Mutating a nanobody against a DUF192 domain-containing protein

The starting design is a 126-residue nanobody modelled against a DUF192 domain-containing protein from a Planctomycetota bacterium.

Starting nanobody: QVQLQESGGGLVAAGGSLRLSCAASGNLSIFIVVGWYRQAPGKERELVASITSEGSTNYADSVKGRFTISRDNAKNTVYLAMASLKPEDTAVYYCAAIQGRYFYEGRLYEDDFDYWGQGTQVTVSS

Target sequence: MTRRGLFILTLLLPFFHSGCNEPAPRREHDTRLRLKVGGRVLKTTVAYTDAARKMGLMHREALEEDEGMLFIFPVERKLSFWMRNTRVPLSIAFIDDLGKVMQIEDMRPFDETSVPSRFTVRYALEVEKGWYRKAGLKVGDSLPEFTRKVDPYKKLVK

Co-folded model of the target and the binder:
């Protein structure tokens, strides 16, 4: 047997053991990702392409109850966000590569003032303003099972 | 679809001045960052100046104090005022822009920019 045959067999075994895993969606706007955030569960759209991240929640009229968007960046860098074309009042959590919440900020509709991250971060998570307070999320918290749930999307990041 | 068009390049003597313009065919306010790159013959393209939607600016060390970037959203135009020009400033100058919900703080890379102009030649003679 060649090392190539063993490699193929090794790759197949993880798929059989991942029957409860959430598969990567075909579209970046799929809300199939469920994240536990504080004491609540967020129905999360994942923006893992450049186009999806740049659009964000622009032009949305409203978010559904417990709806949010997770931005996945290709590398850990400092970011600045703004609310141009963004009608829904939002809160943003800046999250490092390990899933730790580094910073939480509220953002006003249509406010073109930049909101910088104070730290290099891998993720941004946007929710309706006030949602993090209801969920009890604090700066310094780590999101449960975050790495495991996000990893399928992280492999697709462009 | 938004396009960027540079103008104002040309031939100028050393010590002289030029003002480059970058006109956006659509609404300039969609751009969270606009920058000027230049590429000299046989060199890699370099970012010489950038300006955010809030008016915060950044400059390459080689042009600090001589170049000024500004934006006029009402005219859909970003300017690069270049003073005390040197032969080393000879290059094709490109306008580039970042749109959308965010931009990266610190060093910007070419792949961070979404839109590019066609370039305008600046030639500084001895």
């Amino acid at each position: 047997m060649t090392r190539r045959g063993l490699f193929i067999l090794t790759l197949l075994l993880p798929f059989f053991h991942s029957g409860c895993n959430e598969p990567a969606p075909r579209r970046e706007h799929d809300t199939r990702l469920r994240l536990k955030v504080g004491g609540r569960v967020l129905k999360t759209t994942v923006a893992y392409t450049d186009a999806a991240r740049k659009m964000g929640l622009m032009h949305r009229e409203a978010l559904e109850e417990d709806e949010g968007m997770l931005f996945i960046f290709p590398v850990e860098r400092k970011l600045s966000f703004w609310m141009r074309n963004t009608r829904v009042p939002l809160s943003i959590a800046f999250i490092d590569d390990l899933g730790k919440v580094m910073q939480i900020e509220d953002m006003r509709p249509f406010d073109e003032t930049s909101v910088p991250s104070r730290f290099t971060v891998r993720y941004a998570l946007e929710v309706e303003k006030g949602w993090y307070r209801k969920a009890g999320l604090k700066v310094g918290d780590s999101l449960p099972e975050f790495t495991r749930k996000v990893d399928p999307y992280k492999k697709l990041v462009k | 679809q938004v396009q960027l068009q540079e103008s104002g390049g040309g031939l100028v003597a050393a010590g002289g001045s030029l003002r480059l313009s970058c006109a956006a065919s659509g609404n300039l306010s969609i751009f969270i960052v606009v920058g000027w790159y230049r590429q000299a013959p046989g060199k890699e393209r370099e970012l010489v100046a950038s300006i955010t939607s809030e008016g915060s600016t950044n400059y390459a060390d080689s042009v600090k104090g001589r170049f000024t970037i500004s934006r006029d959203n009402a005219k859909n135009t970003v300017y690069l005022a270049m003073a005390s020009l040197k032969p080393e400033d000879t290059a094709v100058y490109y306008c580039a822009a970042i749109q959308g919900r965010y931009f990266y703080e610190g060093r910007l890379y070419e792949d961070d920019f979404d839109y590019w102009g066609q370039g305008t030649q600046v030639t500084v003679s001895s």

All structures and binding outcomes here are computed predictions, not measurements. Residues are numbered sequentially along each chain, without an antibody numbering scheme.

The nanobody sits mainly on its CDR3 loop, where R101, F103 and E105 pair backbone to backbone with target W82, S80 and K78. Binder R101 also forms a salt bridge with target E126, while Y102 and Y104 lie against target F73. CDR1 reaches target W82 and R84, and CDR2 meets target W82, T113 and S114. Each candidate is made from, and compared with, the baseline: the best design so far.

What does G100D/R101N/Y104R do to the starting design?

Prediction: It is a far poorer predicted binder. Originally, G100 hydrogen-bonds through its backbone to target W82, R101 pairs with target E126, and Y104 rests on target F73, R77 and L79. The candidate cannot be placed reliably, so its contacts are unknown.

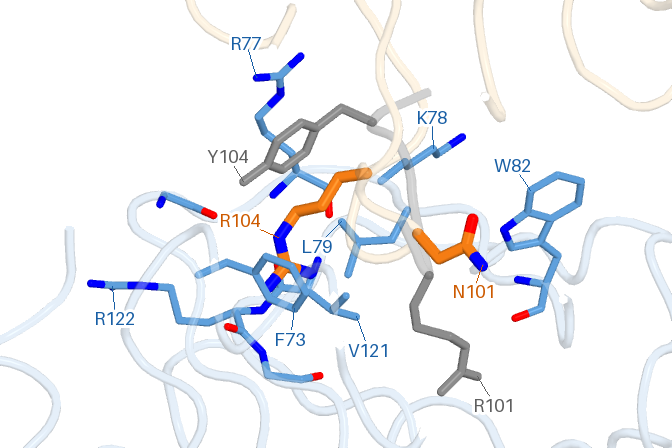
R101N/Y104R is laid onto the starting pose near target F73, R77 and W82, with old side chains gray, new ones orange and target residues blue. Dashes in these pictures mark polar contacts in a single prediction; the text goes by what most predictions agree on, which may be fewer bonds.

How does E54Q/I98R/Y102F compare?

Prediction: Predicted affinity is higher, and this becomes the baseline. Q54 adds a hydrogen bond to target S114. Where I98 only grazed target K54, R98 lies against it and forms a salt bridge with target D50. F102 keeps the ring's packing but loses a hydrogen bond to target R53. The new polar contacts may outweigh that loss, though no mutation is tested alone.

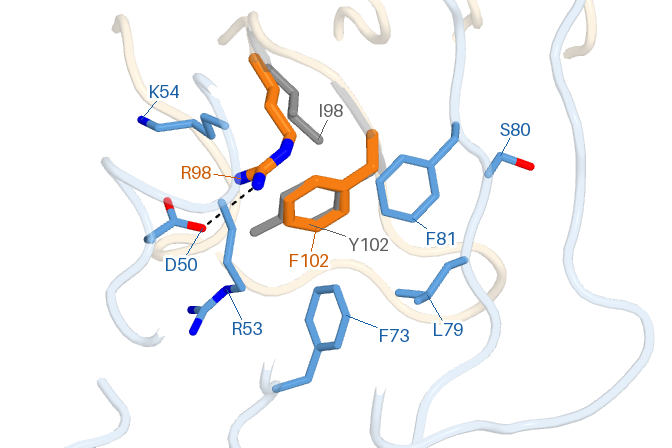
Y102F/I98R is shown with target D50, R53, K54 and F73.

What follows from R101I/F102M?

Prediction: The pair is predicted to impair binding. I101 keeps the backbone pairing and packs more widely, but cannot replace arginine's salt bridge with target E126. M102 loses phenylalanine's contact with target K54. Extra nonpolar contact apparently does not make up for these losses.

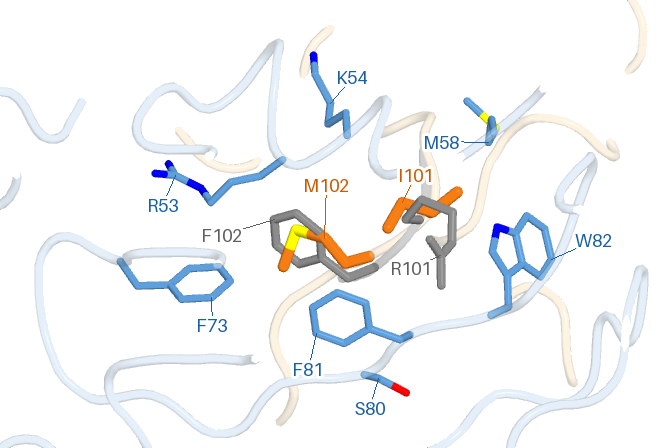
R101I/F102M is shown among target K54, M58, F73 and F81.

How does G100D/Y104G/R107I fare?

Prediction: Predicted affinity is much lower, with no dependable pose. In the baseline, the backbones of G100 and R107 bond to target W82 and R77 respectively. Adding a side chain at position 100 may disturb the loop, while Y104G removes the ring covering target F73 and L79.

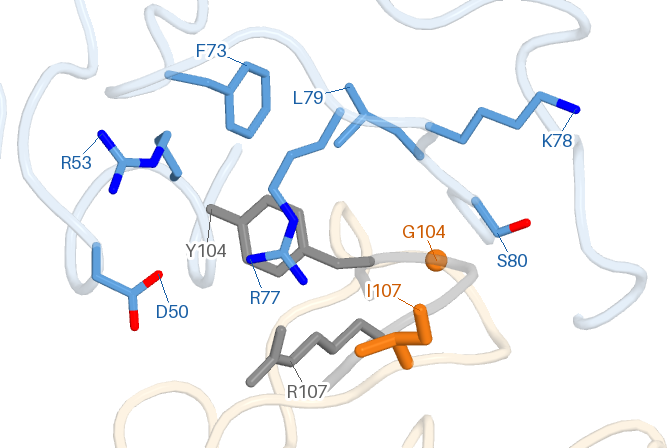
Y104G/R107I is overlaid on the baseline pose beside target F73, R77 and L79.

What is the effect of F103Y/Y109L?

Prediction: Predicted affinity is essentially unchanged, and the baseline stays. Y103 meets target S80 just as phenylalanine does. L109 nearly loses tyrosine's contact with target R77, suggesting that this contact contributes little.

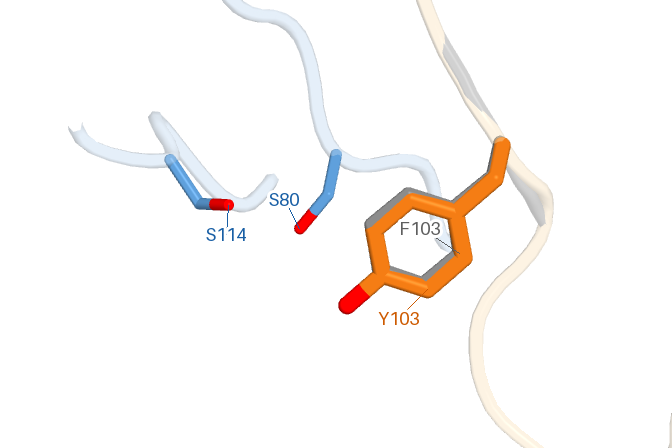
F103Y is shown beside target S80 and S114.

What happens with S29D/G100V/F102Y?

Prediction: This candidate is predicted to impair binding severely. Without a trustworthy pose, the fate of the bonds from S29 to target R84 and from G100 to target W82 is unknown. The starting design accommodates Y102, so suspicion falls on the other mutations, particularly the branched valine replacing flexible glycine.

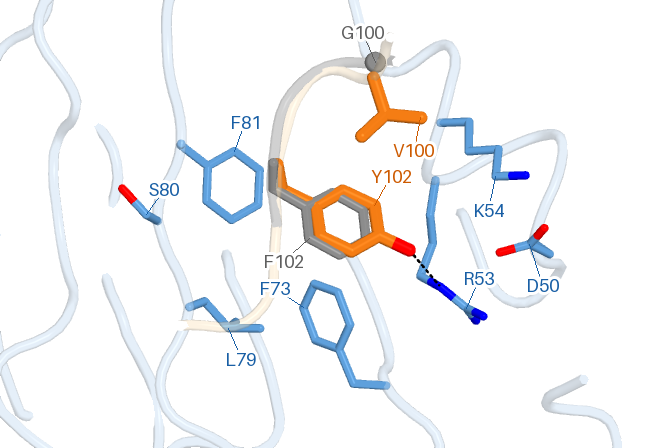
F102Y/G100V appears with target R53, K54, F73 and F81.

Where does F31I/S53N stand?

Prediction: It is a comparable predicted binder and is not carried forward. Binder residue 31 only brushes target W82 either way. N53 keeps serine's packing and adds hydrogen bonds to target E112 and S114, but S29 loses its bond to target R84, perhaps offsetting the gain.

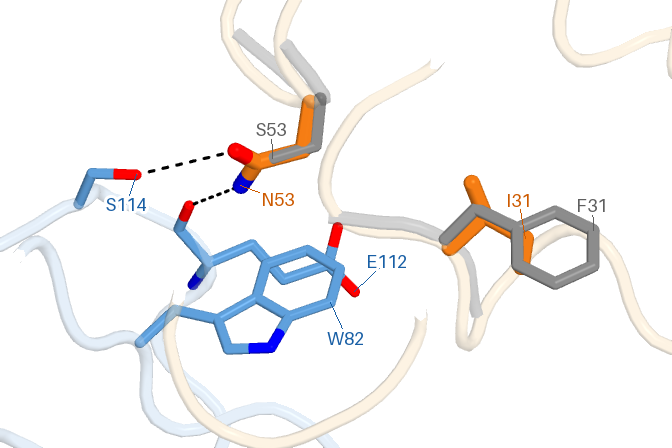
S53N/F31I appears with target W82, E112 and S114.

What does I30F/G100F do?

Prediction: Predicted affinity is far lower, and the model finds no convincing placement. I30 has only glancing contact with target W82 and R84, whereas G100 bonds directly to W82. A bulky ring in place of that glycine plausibly crowds the interface.

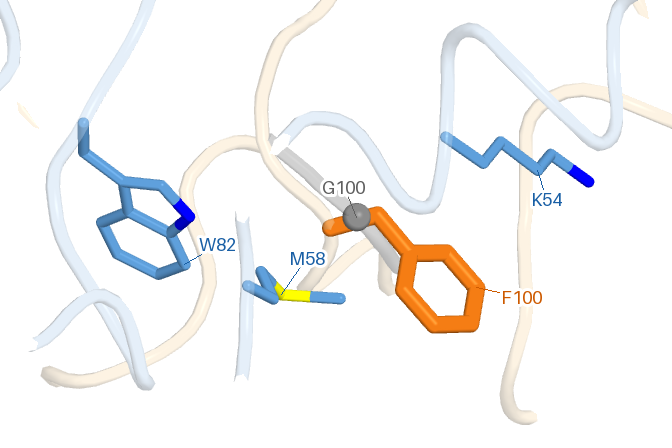
G100F is shown near target K54, M58 and W82.

How does I32N/R107D compare?

Prediction: It is predicted to improve binding and becomes the baseline. N32 still rests on target W82, and D107 retains the backbone bond to target R77, so these contacts do not explain the gain. An acid may suit the neighbourhood of target R77 and K78 better than arginine. Elsewhere, F103 gains contact with target S114, and Q54 trades a hydrogen bond to S114 for one to target E112.

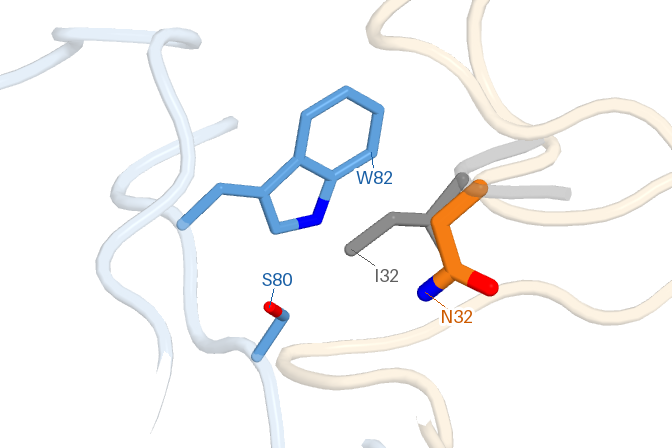
I32N is shown beside target S80 and W82.

What comes of F102W/Y109Q?

Prediction: The result is a poorer predicted binder. W102 adds contact with target L79 and a bond to the backbone of target R53, but Q109 nearly lets go of target R77. Binder Q54 and F103 also lose contacts with target S114, so the larger ring may shift the overall fit.

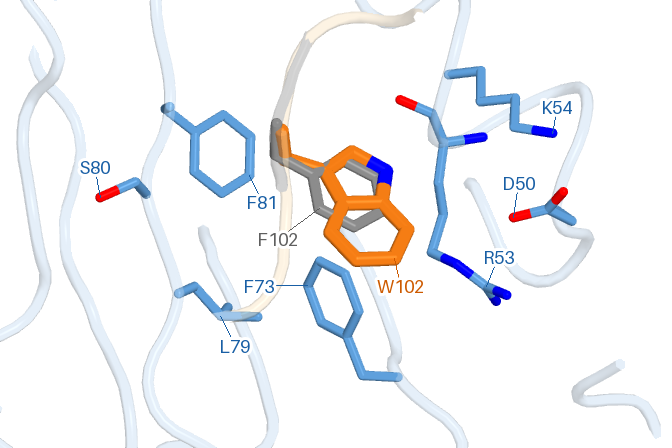
F102W appears among target R53, F73, L79 and F81.

And I30L/F102L?

Prediction: Predicted affinity is lower. L30 sits more fully against target R84, and L102 keeps the same partners as phenylalanine, but neighbouring R101 loses contact with target F81. A flat ring at position 102 may support this aromatic patch better than leucine.

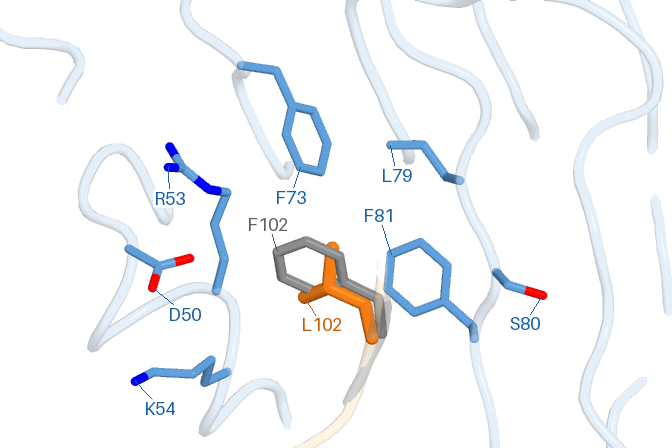
F102L appears among target R53, F73 and F81.

How does R101D/Y104F fare?

Prediction: It is a much poorer predicted binder. F104 preserves tyrosine's contacts. D101 keeps the backbone pairing but loses target M58, F81 and the E126 salt bridge. A short acid at a site suited to a long, positive side chain is the likelier cause.

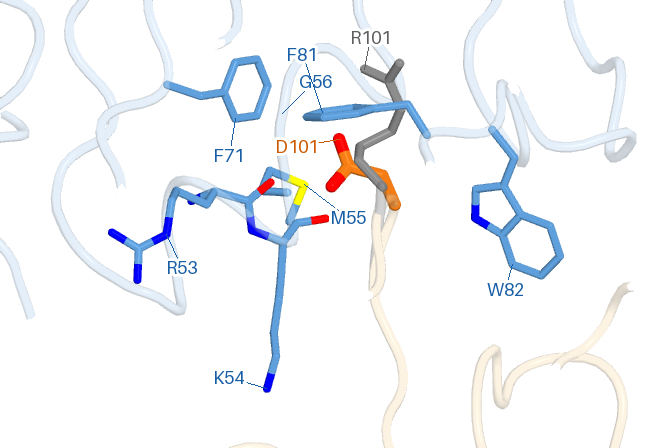
R101D is shown with target K54, F81 and W82.

What is the effect of Q54R/R101G?

Prediction: Predicted affinity falls sharply. G101 retains only the backbone pairing, giving up arginine's packing and salt bridge. Binder R54 abandons glutamine's hydrogen bonds to target E112 and S114 and touches target P116 instead. Both losses could contribute.

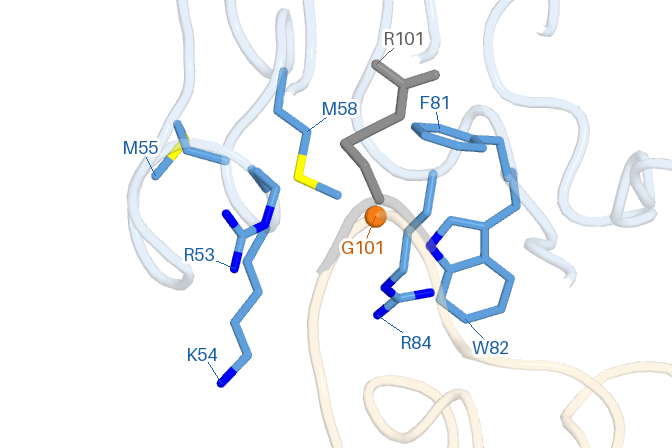
R101G is shown with target K54, M58, F81 and W82.

What happens with F103W/D111S?

Prediction: This is a better predicted binder and becomes the baseline. W103 keeps phenylalanine's contacts with target S80 and S114 and extends onto target W82. Binder residue 111 has no persistent contact before or after, so the broader ring is the likelier contributor. The gain comes despite R98 losing its salt bridge with target D50.

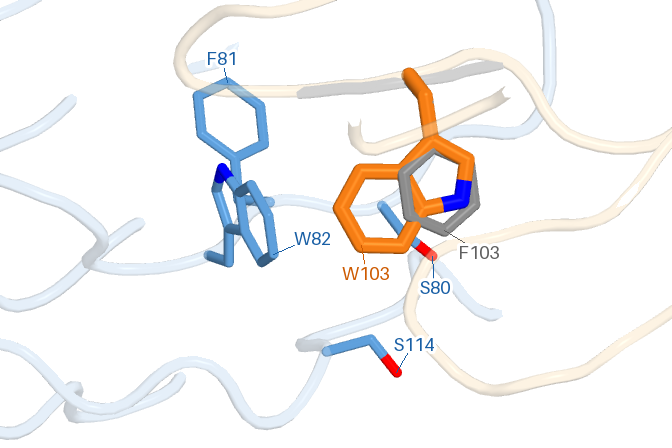
F103W appears beside target S80, W82 and S114.

Where does Q54R/R101K/W103Y stand?

Prediction: These mutations are predicted to impair binding greatly. K101 reproduces arginine's contacts, including the salt bridge. However, binder R54 loses the bonds to the backbones of target E112 and S114, and Y103 gives up target W82 while gaining a bond to S114. Whether lysine itself is tolerated remains unresolved.

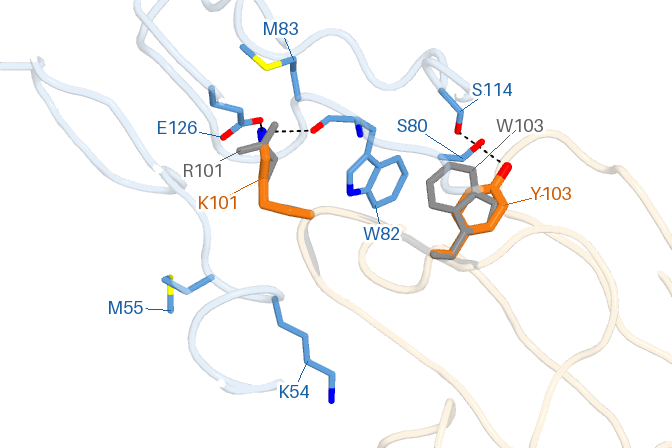
R101K/W103Y appears with target S80, W82, S114 and E126.

What follows from G100D/W103F?

Prediction: Predicted affinity is much lower, and no reliable pose emerges. Both positions contact target W82 in the baseline. Since earlier baselines accommodate F103, aspartate at position 100 is the more probable disruption.

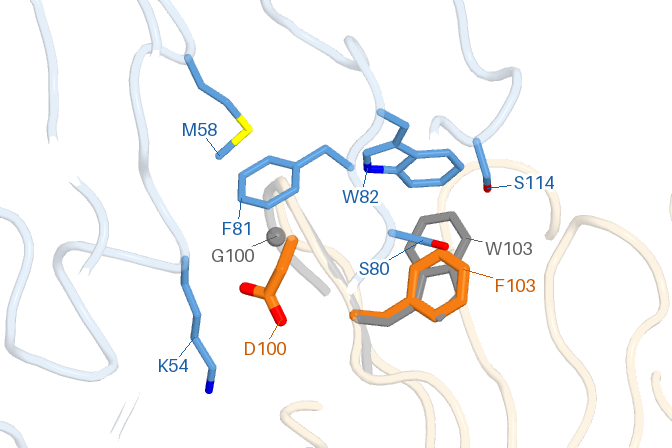
W103F/G100D is shown near target K54, S80 and W82.

How does Y104R/D107L compare?

Prediction: It is a poorer predicted binder. R104 loses tyrosine's packing and brings a positive charge near target R77, while L107 loses the backbone bond to that residue. Binder D112 also loses its salt bridge with R77, consistent with repulsion unsettling this part of the loop.

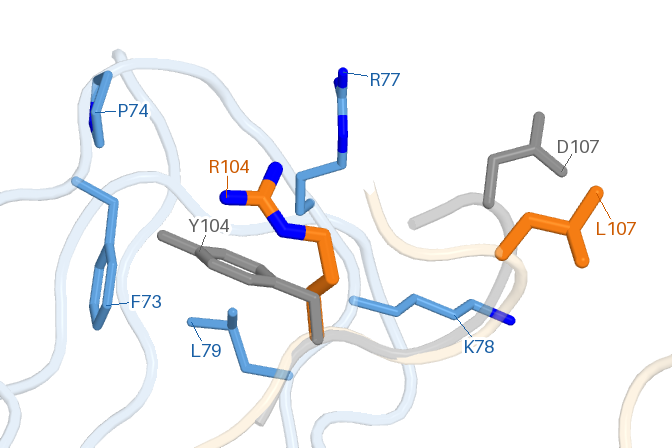
Y104R/D107L is shown near target F73, R77 and L79.

The best design overall carries I32N/E54Q/I98R/Y102F/F103W/R107D/D111S, and its predicted affinity is far higher than that of the starting design.

Final nanobody: QVQLQESGGGLVAAGGSLRLSCAASGNLSIFNVVGWYRQAPGKERELVASITSQGSTNYADSVKGRFTISRDNAKNTVYLAMASLKPEDTAVYYCAARQGRFWYEGDLYESDFDYWGQGTQVTVSS

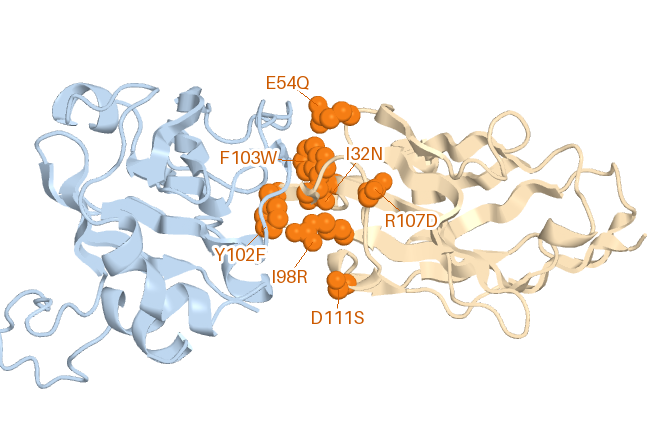
The whole final complex shows the target in pale blue and the binder in pale orange, with side chains that differ from the start as orange spheres.

The predictions favor a binder whose CDR3 pairs with the backbone of target K78, S80 and W82. They favor glycine at binder position 100: every candidate replacing it lacks a reliable pose, although each carries other mutations too. Position 101 appears to need a long, positive side chain, with arginine spanning target M58 and F81 and reaching E126. Aromatic residues follow in the binder, with F102 on target F73 and F81, W103 on target S80 and W82, and Y104 on target F73, R77 and L79.

Around this core, the favored design uses Q54 to hydrogen-bond to target E112 and S114, and places its own D107 and D112 near target R77. The predictions argue against short or nonpolar side chains at binder position 101, aliphatic residues or tryptophan at 102, and arginine at 54 or 104, with each preference inferred from mutations made in combination.